# Side-chain changes in a minibinder against a RatA family toxin

Target, a type II toxin-antitoxin system RatA family toxin from Parvibaculaceae (possibly a single domain): MRNFHTTYRMPYGADEMFALAADIETYPEFVPLCEKATVHSRSDEGEGREFLEASLVVGYAQLGIHETFVSDVTLDPAGRHIHVFSNKGPVKHLETNWYFHDLDDGSSEIEFAVTYRMRHMPLQLVVGMMFEKAFEKIANAFRARANALYGEHPELGQEATA

Starting binder, 64 residues: SEEEARQERYDRSLLVVVLAMIYLVTEDGDGVDSPEMRRILAPALDVARELIRRLEEARARRAQ

The site combined a largely hydrophobic helical face of the target, from Pro122 to Ile138, with strand residues such as Tyr60, Glu67 and Phe69 and loop residues such as Pro32, Pro90 and His120. The binder's first helix lay across these elements, while its second covered target Pro122 to Lys133.

All structures were modelled, and every statement about binding is a prediction, not a measurement. Each mutant was made from, and compared with, the best design so far, called the incumbent.

## 1. Leu24Gln, Ile40Lys

With these changes, the predicted complex seemed far more loosely bound. Leu24, in the first helix, had nestled against target Pro32, Ala134 and Ile138, and Ile40, in the second, against Met129 and Met130. The mutant could not be placed reliably, perhaps because polar groups suited these greasy surfaces poorly.

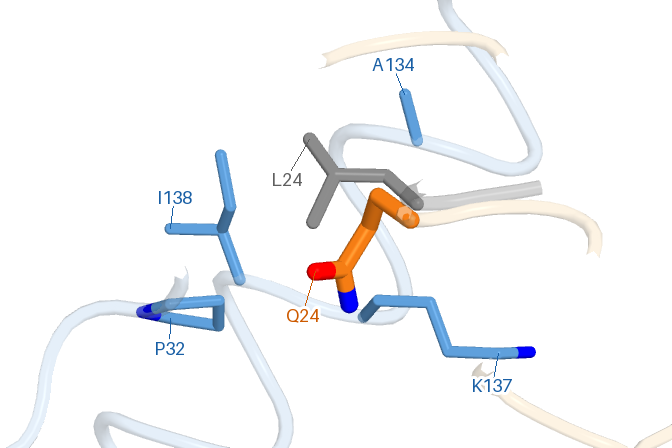
Leu24Gln laid onto the earlier design's pose near target Pro32, Ala134 and Ile138, with the old side chain gray, the new orange and target residues blue. Throughout, dashed lines are the polar contacts of just the one model drawn; the text counts only contacts that most of the models share.

## 2. Ala20Gly, Arg54Asn

The predicted effect of this pair was probably a wash. Ala20 had only grazed target Leu33 and Val58, and Arg54 His120, so there was apparently little to lose. Gly20 made a backbone hydrogen bond with target Tyr60, but the incumbent stayed.

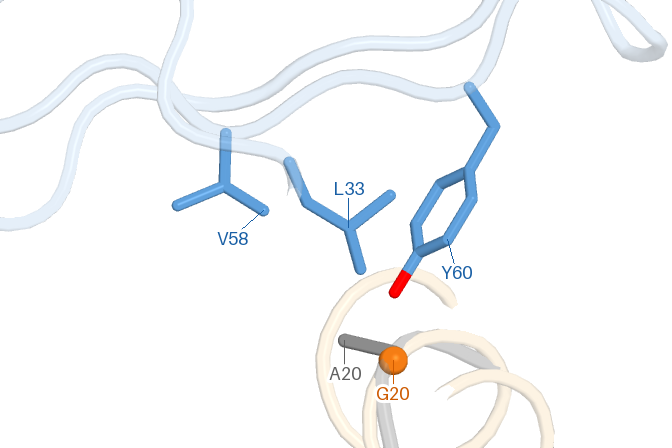
Ala20Gly with target Leu33, Val58 and Tyr60.

## 3. Tyr10Arg, Leu14Ala, Val18Ala, Met37Arg

This mutant roughly kept the incumbent's predicted strength and was not adopted. Arg10 brought like charge near target Arg119, Ala14 retained His120 but lost Pro90 and Leu123, Ala18 drew back from Leu123, and Arg37 left Lys133. The contacts did not explain this tolerance.

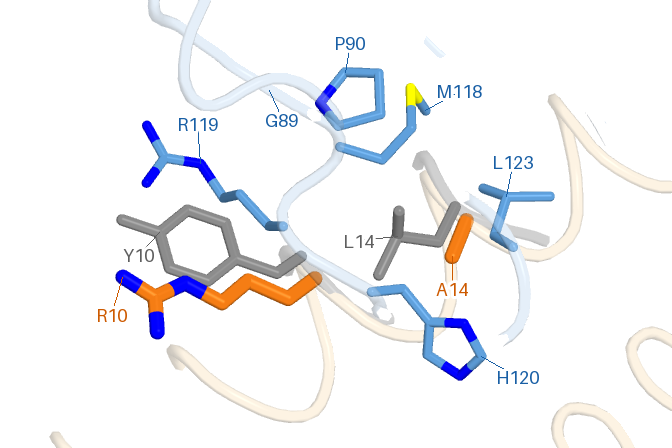
Leu14Ala and Tyr10Arg with target Pro90, Arg119, His120 and Leu123.

## 4. Met21Ala, Leu24Val, Val25Ala, Arg39Leu

Once these changes were made, the binder was expected to grip far more loosely. Met21 had rested against target Val127, Met130, Phe131 and Ala134, with Leu24 and Val25 covering the adjoining surface; Arg39 had been peripheral. No dependable binding mode emerged, plausibly because the central hydrophobic side chains shrank together.

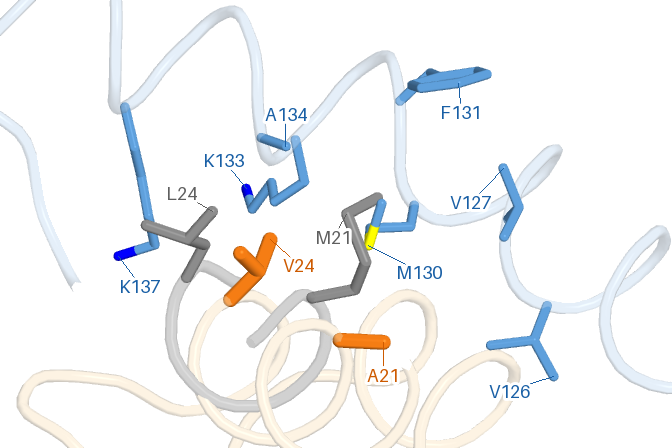
Leu24Val and Met21Ala with target Val127, Met130, Phe131 and Ala134.

## 5. Leu14Gln, Val16Ala

Introducing this pair was predicted to raise binding, and the mutant became the incumbent. Gln14 preserved leucine's contacts with target Pro90, His120 and Leu123, and its amide added a hydrogen bond to the His120 backbone. Ala16 kept target Glu67 and Phe69 while releasing Val58, Ile65 and His66. Either the new bond or an easier fit against the strands could have helped.

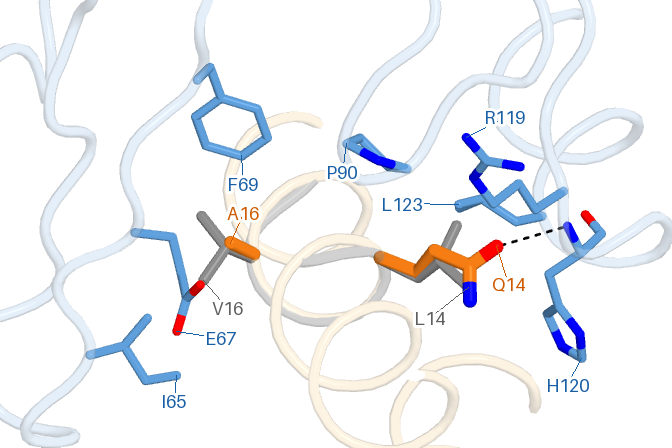
Val16Ala and Leu14Gln with target Glu67, Phe69, Pro90 and His120.

## 6. Leu19Tyr, Tyr23Lys, Leu24Ser, Pro43Tyr

These changes sharply lowered predicted affinity. The original side chains had met target Tyr60, Leu33, the Pro32–Ile138 patch and Val126, respectively. The mutant's placement was uncertain, and loss of hydrophobic cover from Leu24 was only one possible cause.

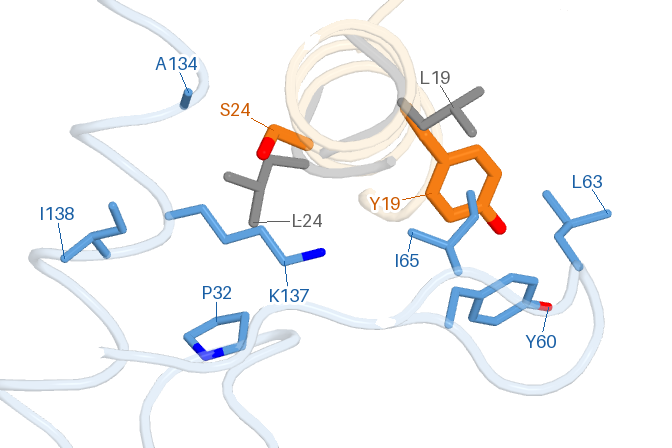
Leu24Ser and Leu19Tyr with target Pro32, Tyr60, Ala134 and Ile138.

## 7. Val18Ser, Val25Phe

With this pair, the modelled complex seemed much looser. Ser18 scarcely reached target Leu123, Phe25 lost valine's contact with Ala134, and binder Ile40 left target Met130. Since alanine at 18 had been tolerated, serine's polarity or the ring's bulk seemed likelier causes than shortening at 18.

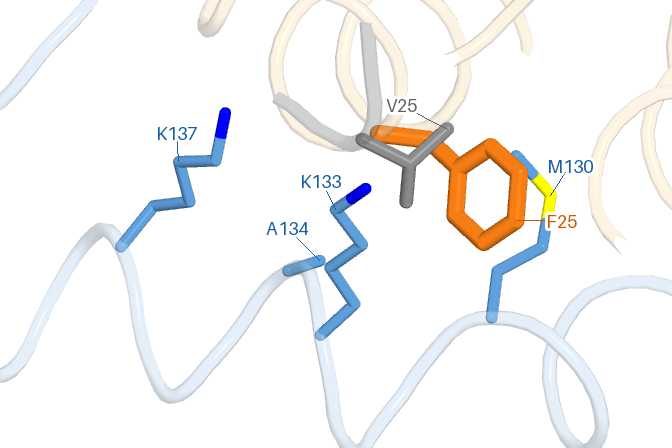
Val25Phe with target Met130, Lys133 and Ala134.

## 8. Ala16Gly, Glu50Ile

The prediction here was a probable large impairment. Gly16 gave up the methyl group lying against target Glu67 and Phe69, and binder Arg12 lost its salt bridge to Glu67. Position 50 made no lasting contact either way. Glycine may have both left a gap and destabilized the first helix.

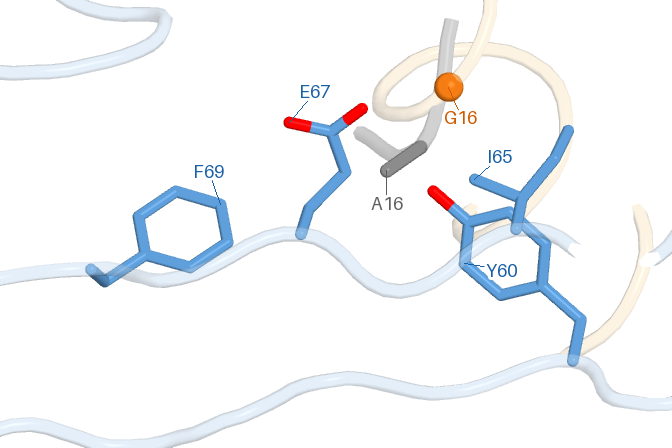
Ala16Gly with target Ile65, Glu67 and Phe69.

## 9. Ser13Tyr, Ile22Trp

This mutant lost much predicted strength against the incumbent. Ser13 had sat against target Gly89 and Pro90; tyrosine also reached Glu67, Thr68 and Phe69 and hydrogen-bonded to the Thr68 backbone. Position 22 still only skimmed target Met130. The added contacts did not explain the loss, although crowding was possible.

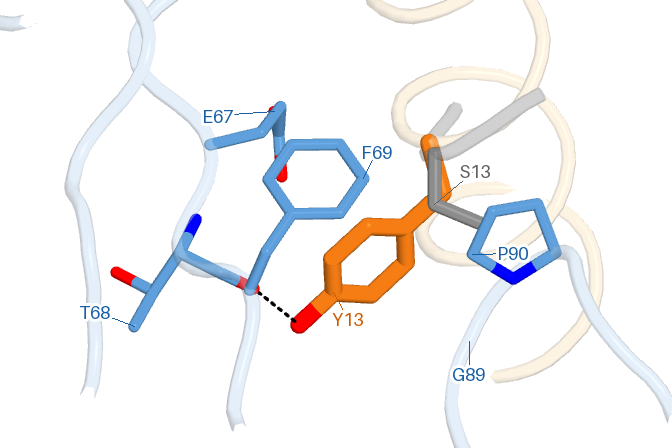
Ser13Tyr with target Glu67, Thr68, Phe69, Gly89 and Pro90.

## 10. Leu15Met, Ala16Val, Leu19Ile, Asp28Ser

After these changes, the binder was expected to hold more loosely. Val16 regained target Val58 and His66, but Ile19 lost Tyr60, Met15 lost a faint contact with Ile65, and Ser28 could not maintain the loop's salt bridge to Lys137. The losses presumably outweighed any benefit from valine.

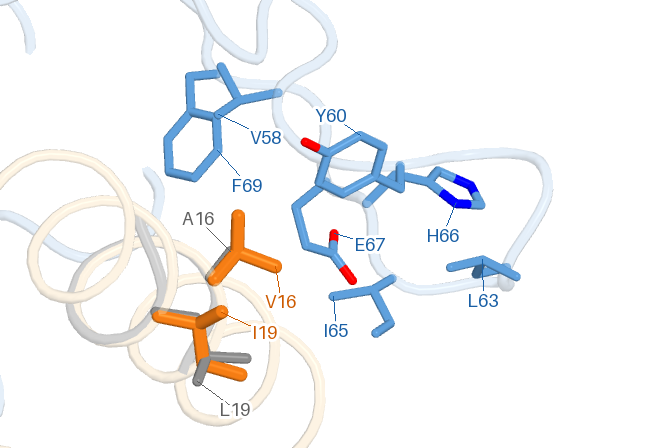
Ala16Val and Leu19Ile with target Val58, Tyr60, His66 and Phe69.

## 11. Arg12His, Leu24Ala, Ile40Val, Arg54Glu

Introducing this set was predicted to lower binding greatly. It removed the arginine paired with target Glu67 and shortened the side chains facing Ile138 and Met130; Arg54 had no stable partner. As with the earlier replacements of Leu24, no trustworthy arrangement was found.

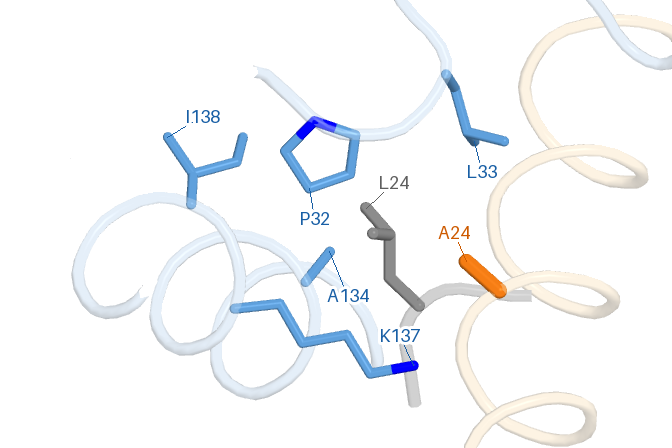
Leu24Ala with target Pro32, Ala134 and Ile138.

## 12. Arg12Lys, Ser13Leu

This pair greatly reduced predicted affinity. Lys12 kept the positive charge but not the salt bridge to target Glu67, perhaps lacking arginine's reach. Leu13 traded target Pro90 for Glu67 and Phe69, again suggesting that bulk fitted poorly here.

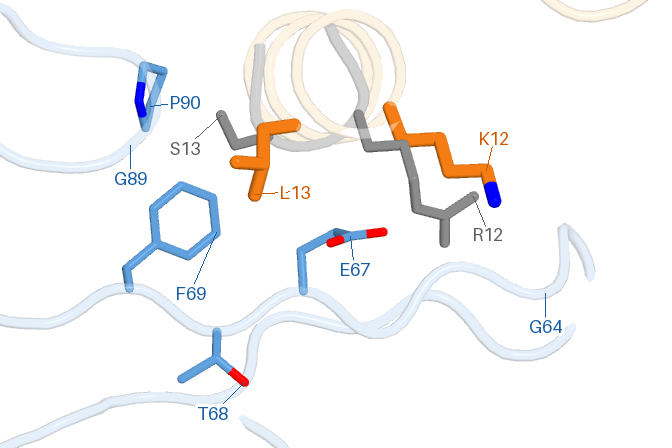
Ser13Leu and Arg12Lys with target Glu67, Phe69, Gly89 and Pro90.

## 13. Met21Phe, Pro43Leu

With these changes, the predicted complex seemed more tightly bound, and both were carried forward. Phe21 met the same target residues as methionine, Val127, Met130, Phe131 and Ala134, and its rigid ring may have filled the space better. Position 43 shifted from target Val126 to Met129, and leucine probably suited the second helix better than proline. Binder Asp30 gained a salt bridge to target Lys133 as Asp28 lost its own to Lys137.

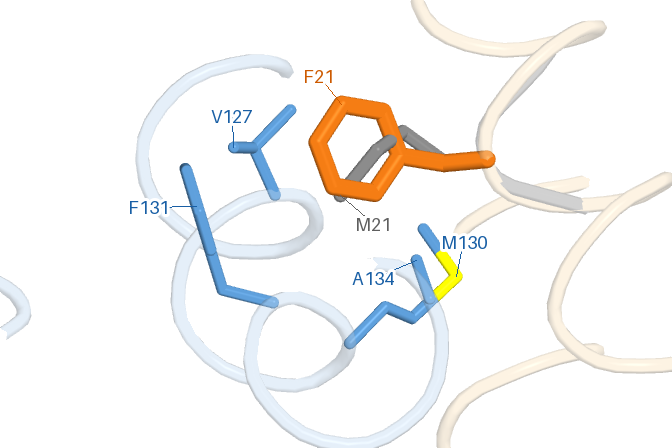
Met21Phe with target Val127, Met130, Phe131 and Ala134.

## 14. Arg12Pro, Tyr23Phe

The modelled result was a probable impairment. Phe23 still touched target Leu33, whereas Pro12 lost the salt bridge to Glu67. Binder Tyr10 and Gln14 also parted from target Arg119 and His120, consistent with proline distorting the helix.

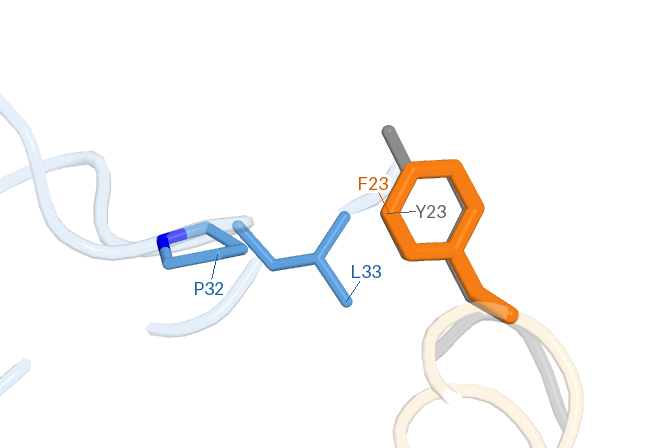
Tyr23Phe with target Pro32 and Leu33.

## 15. Leu19Gln, Phe21Gly

This mutant's predicted interaction weakened relative to the incumbent's. Gly21 retained only a trace of contact with target Met130, and Gln19 moved from Tyr60 to Ile65. Both plausibly cost hydrophobic burial, although the complex could still be modelled without the ring.

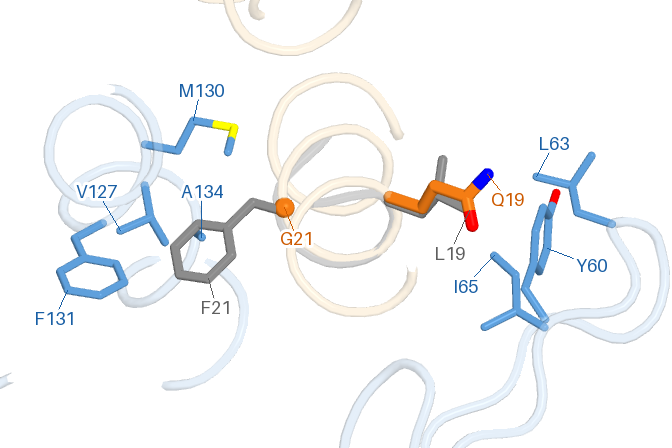
Phe21Gly and Leu19Gln with target Tyr60, Ile65, Met130 and Phe131.

## 16. Ala16Ile, Ile40Ser

With this pair in place, a looser grip was expected. Ile16 extended to target Val58, Ile65 and His66, while Ser40 stayed beside Met129 but offered less nonpolar surface. As with valine, wider contact at 16 came without a net gain.

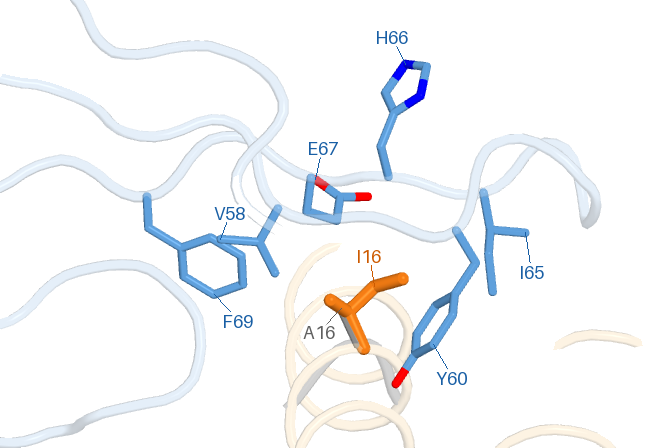
Ala16Ile with target Val58, Ile65, His66, Glu67 and Phe69.

## 17. Gln14Asn, Val18Leu

Introducing these changes left predicted binding about intact, and the incumbent remained. The shorter Asn14 lost target Pro90 and the hydrogen bond to His120, while Leu18 kept Leu123. The bond was apparently dispensable, or offset by leucine or a new hydrogen bond between binder Ser13 and target Glu67.

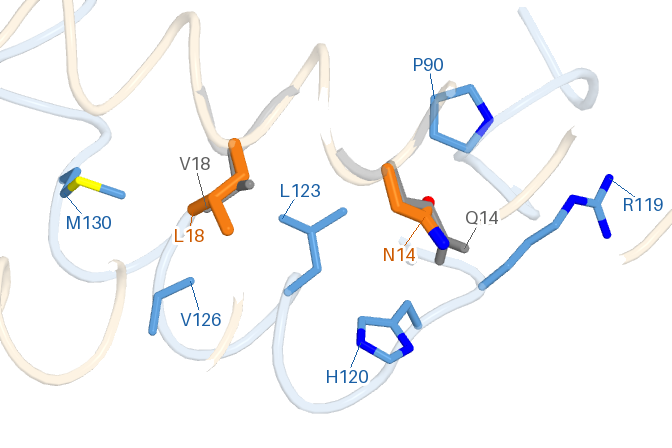
Gln14Asn and Val18Leu with target Pro90, His120 and Leu123.

## 18. Tyr10Glu, Ser13Trp, Leu19Arg, Tyr23Ile

This set cut predicted affinity severely. The replaced residues had lain against target Arg119, Pro90, Tyr60 and Leu33, respectively, and the mutant had no convincing placement. Bulk at 13 and charge at 19 were both plausible liabilities.

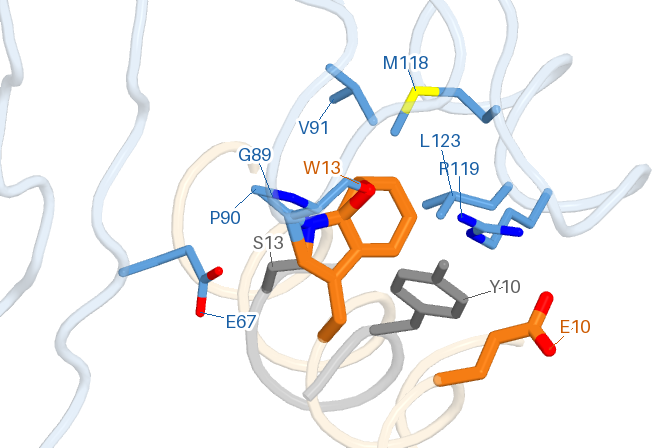
Ser13Trp and Tyr10Glu with target Glu67, Pro90 and Arg119.

## 19. Val18Leu, Asp30Glu, Asp33Gly, Leu45Gly

With these changes, the modelled complex seemed tighter, and the mutant became the incumbent. Leu18 maintained contact with target Leu123. Glu30 exchanged salt bridges to target Lys133 and Lys137 for a backbone hydrogen bond with Lys133, while binder Asp28 regained Lys137 and Ile22 settled against target Met130. Binder positions 33 and 45 had no persistent contacts before or after. The gain could not be assigned to any single change.

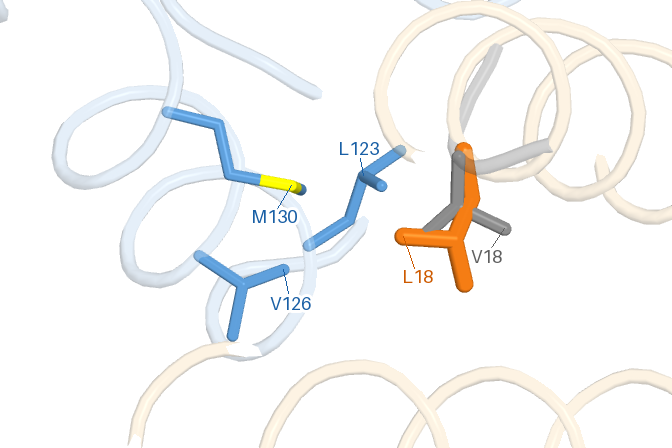
Val18Leu with target Leu123, Val126 and Met130.

## The resulting design

Mutant 19 was the best design overall: SEEEARQERYDRSQLAVLLAFIYLVTEDGEGVGSPEMRRILALAGDVARELIRRLEEARARRAQ

It combined the changes of mutants 5, 13 and 19, had a confidently modelled interface, and was predicted to bind far better than the starting binder.

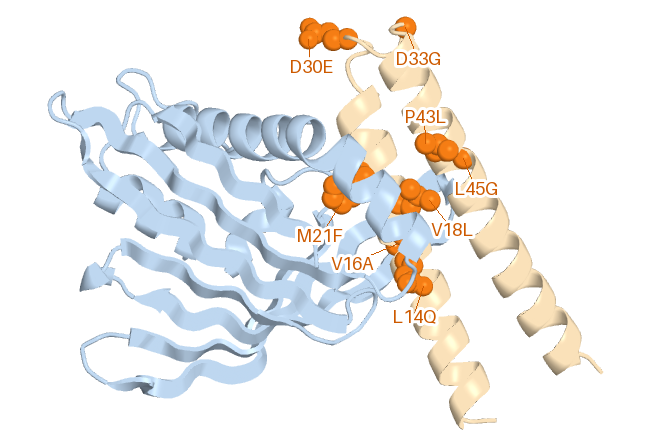
The final complex, with the target pale blue, the binder pale orange and side chains differing from the start as orange spheres.

## What the target asked of a binder

The predictions favored a hydrophobic core on the binder's first helix: phenylalanine at 21 against target Val127, Met130 and Phe131, leucine at 24 between Pro32 and Ile138, and valine at 25 beside Ala134. Binder Leu19 and Tyr23 covered target Tyr60 and Leu33, while Ile40 and Leu43 on the second helix covered the region of Met129.

Toward the target's strands and Pro90 loop, the predictions favored small side chains, serine at 13 and alanine at 16. At the edges they favored arginine at 12 opposite target Glu67 and acidic loop residues near Lys137. Glutamine at 14 and leucine at 18 fitted beside target His120 and Leu123, though both positions tolerated alternatives.

Shrinking the core or making it polar, enlarging 13 or 25, replacing Arg12, and putting glycine or branched residues at 16 all accompanied weaker predicted binding. Because every mutant combined changes, these preferences remained inferences, best supported where a pattern recurred, as at 13 and 24.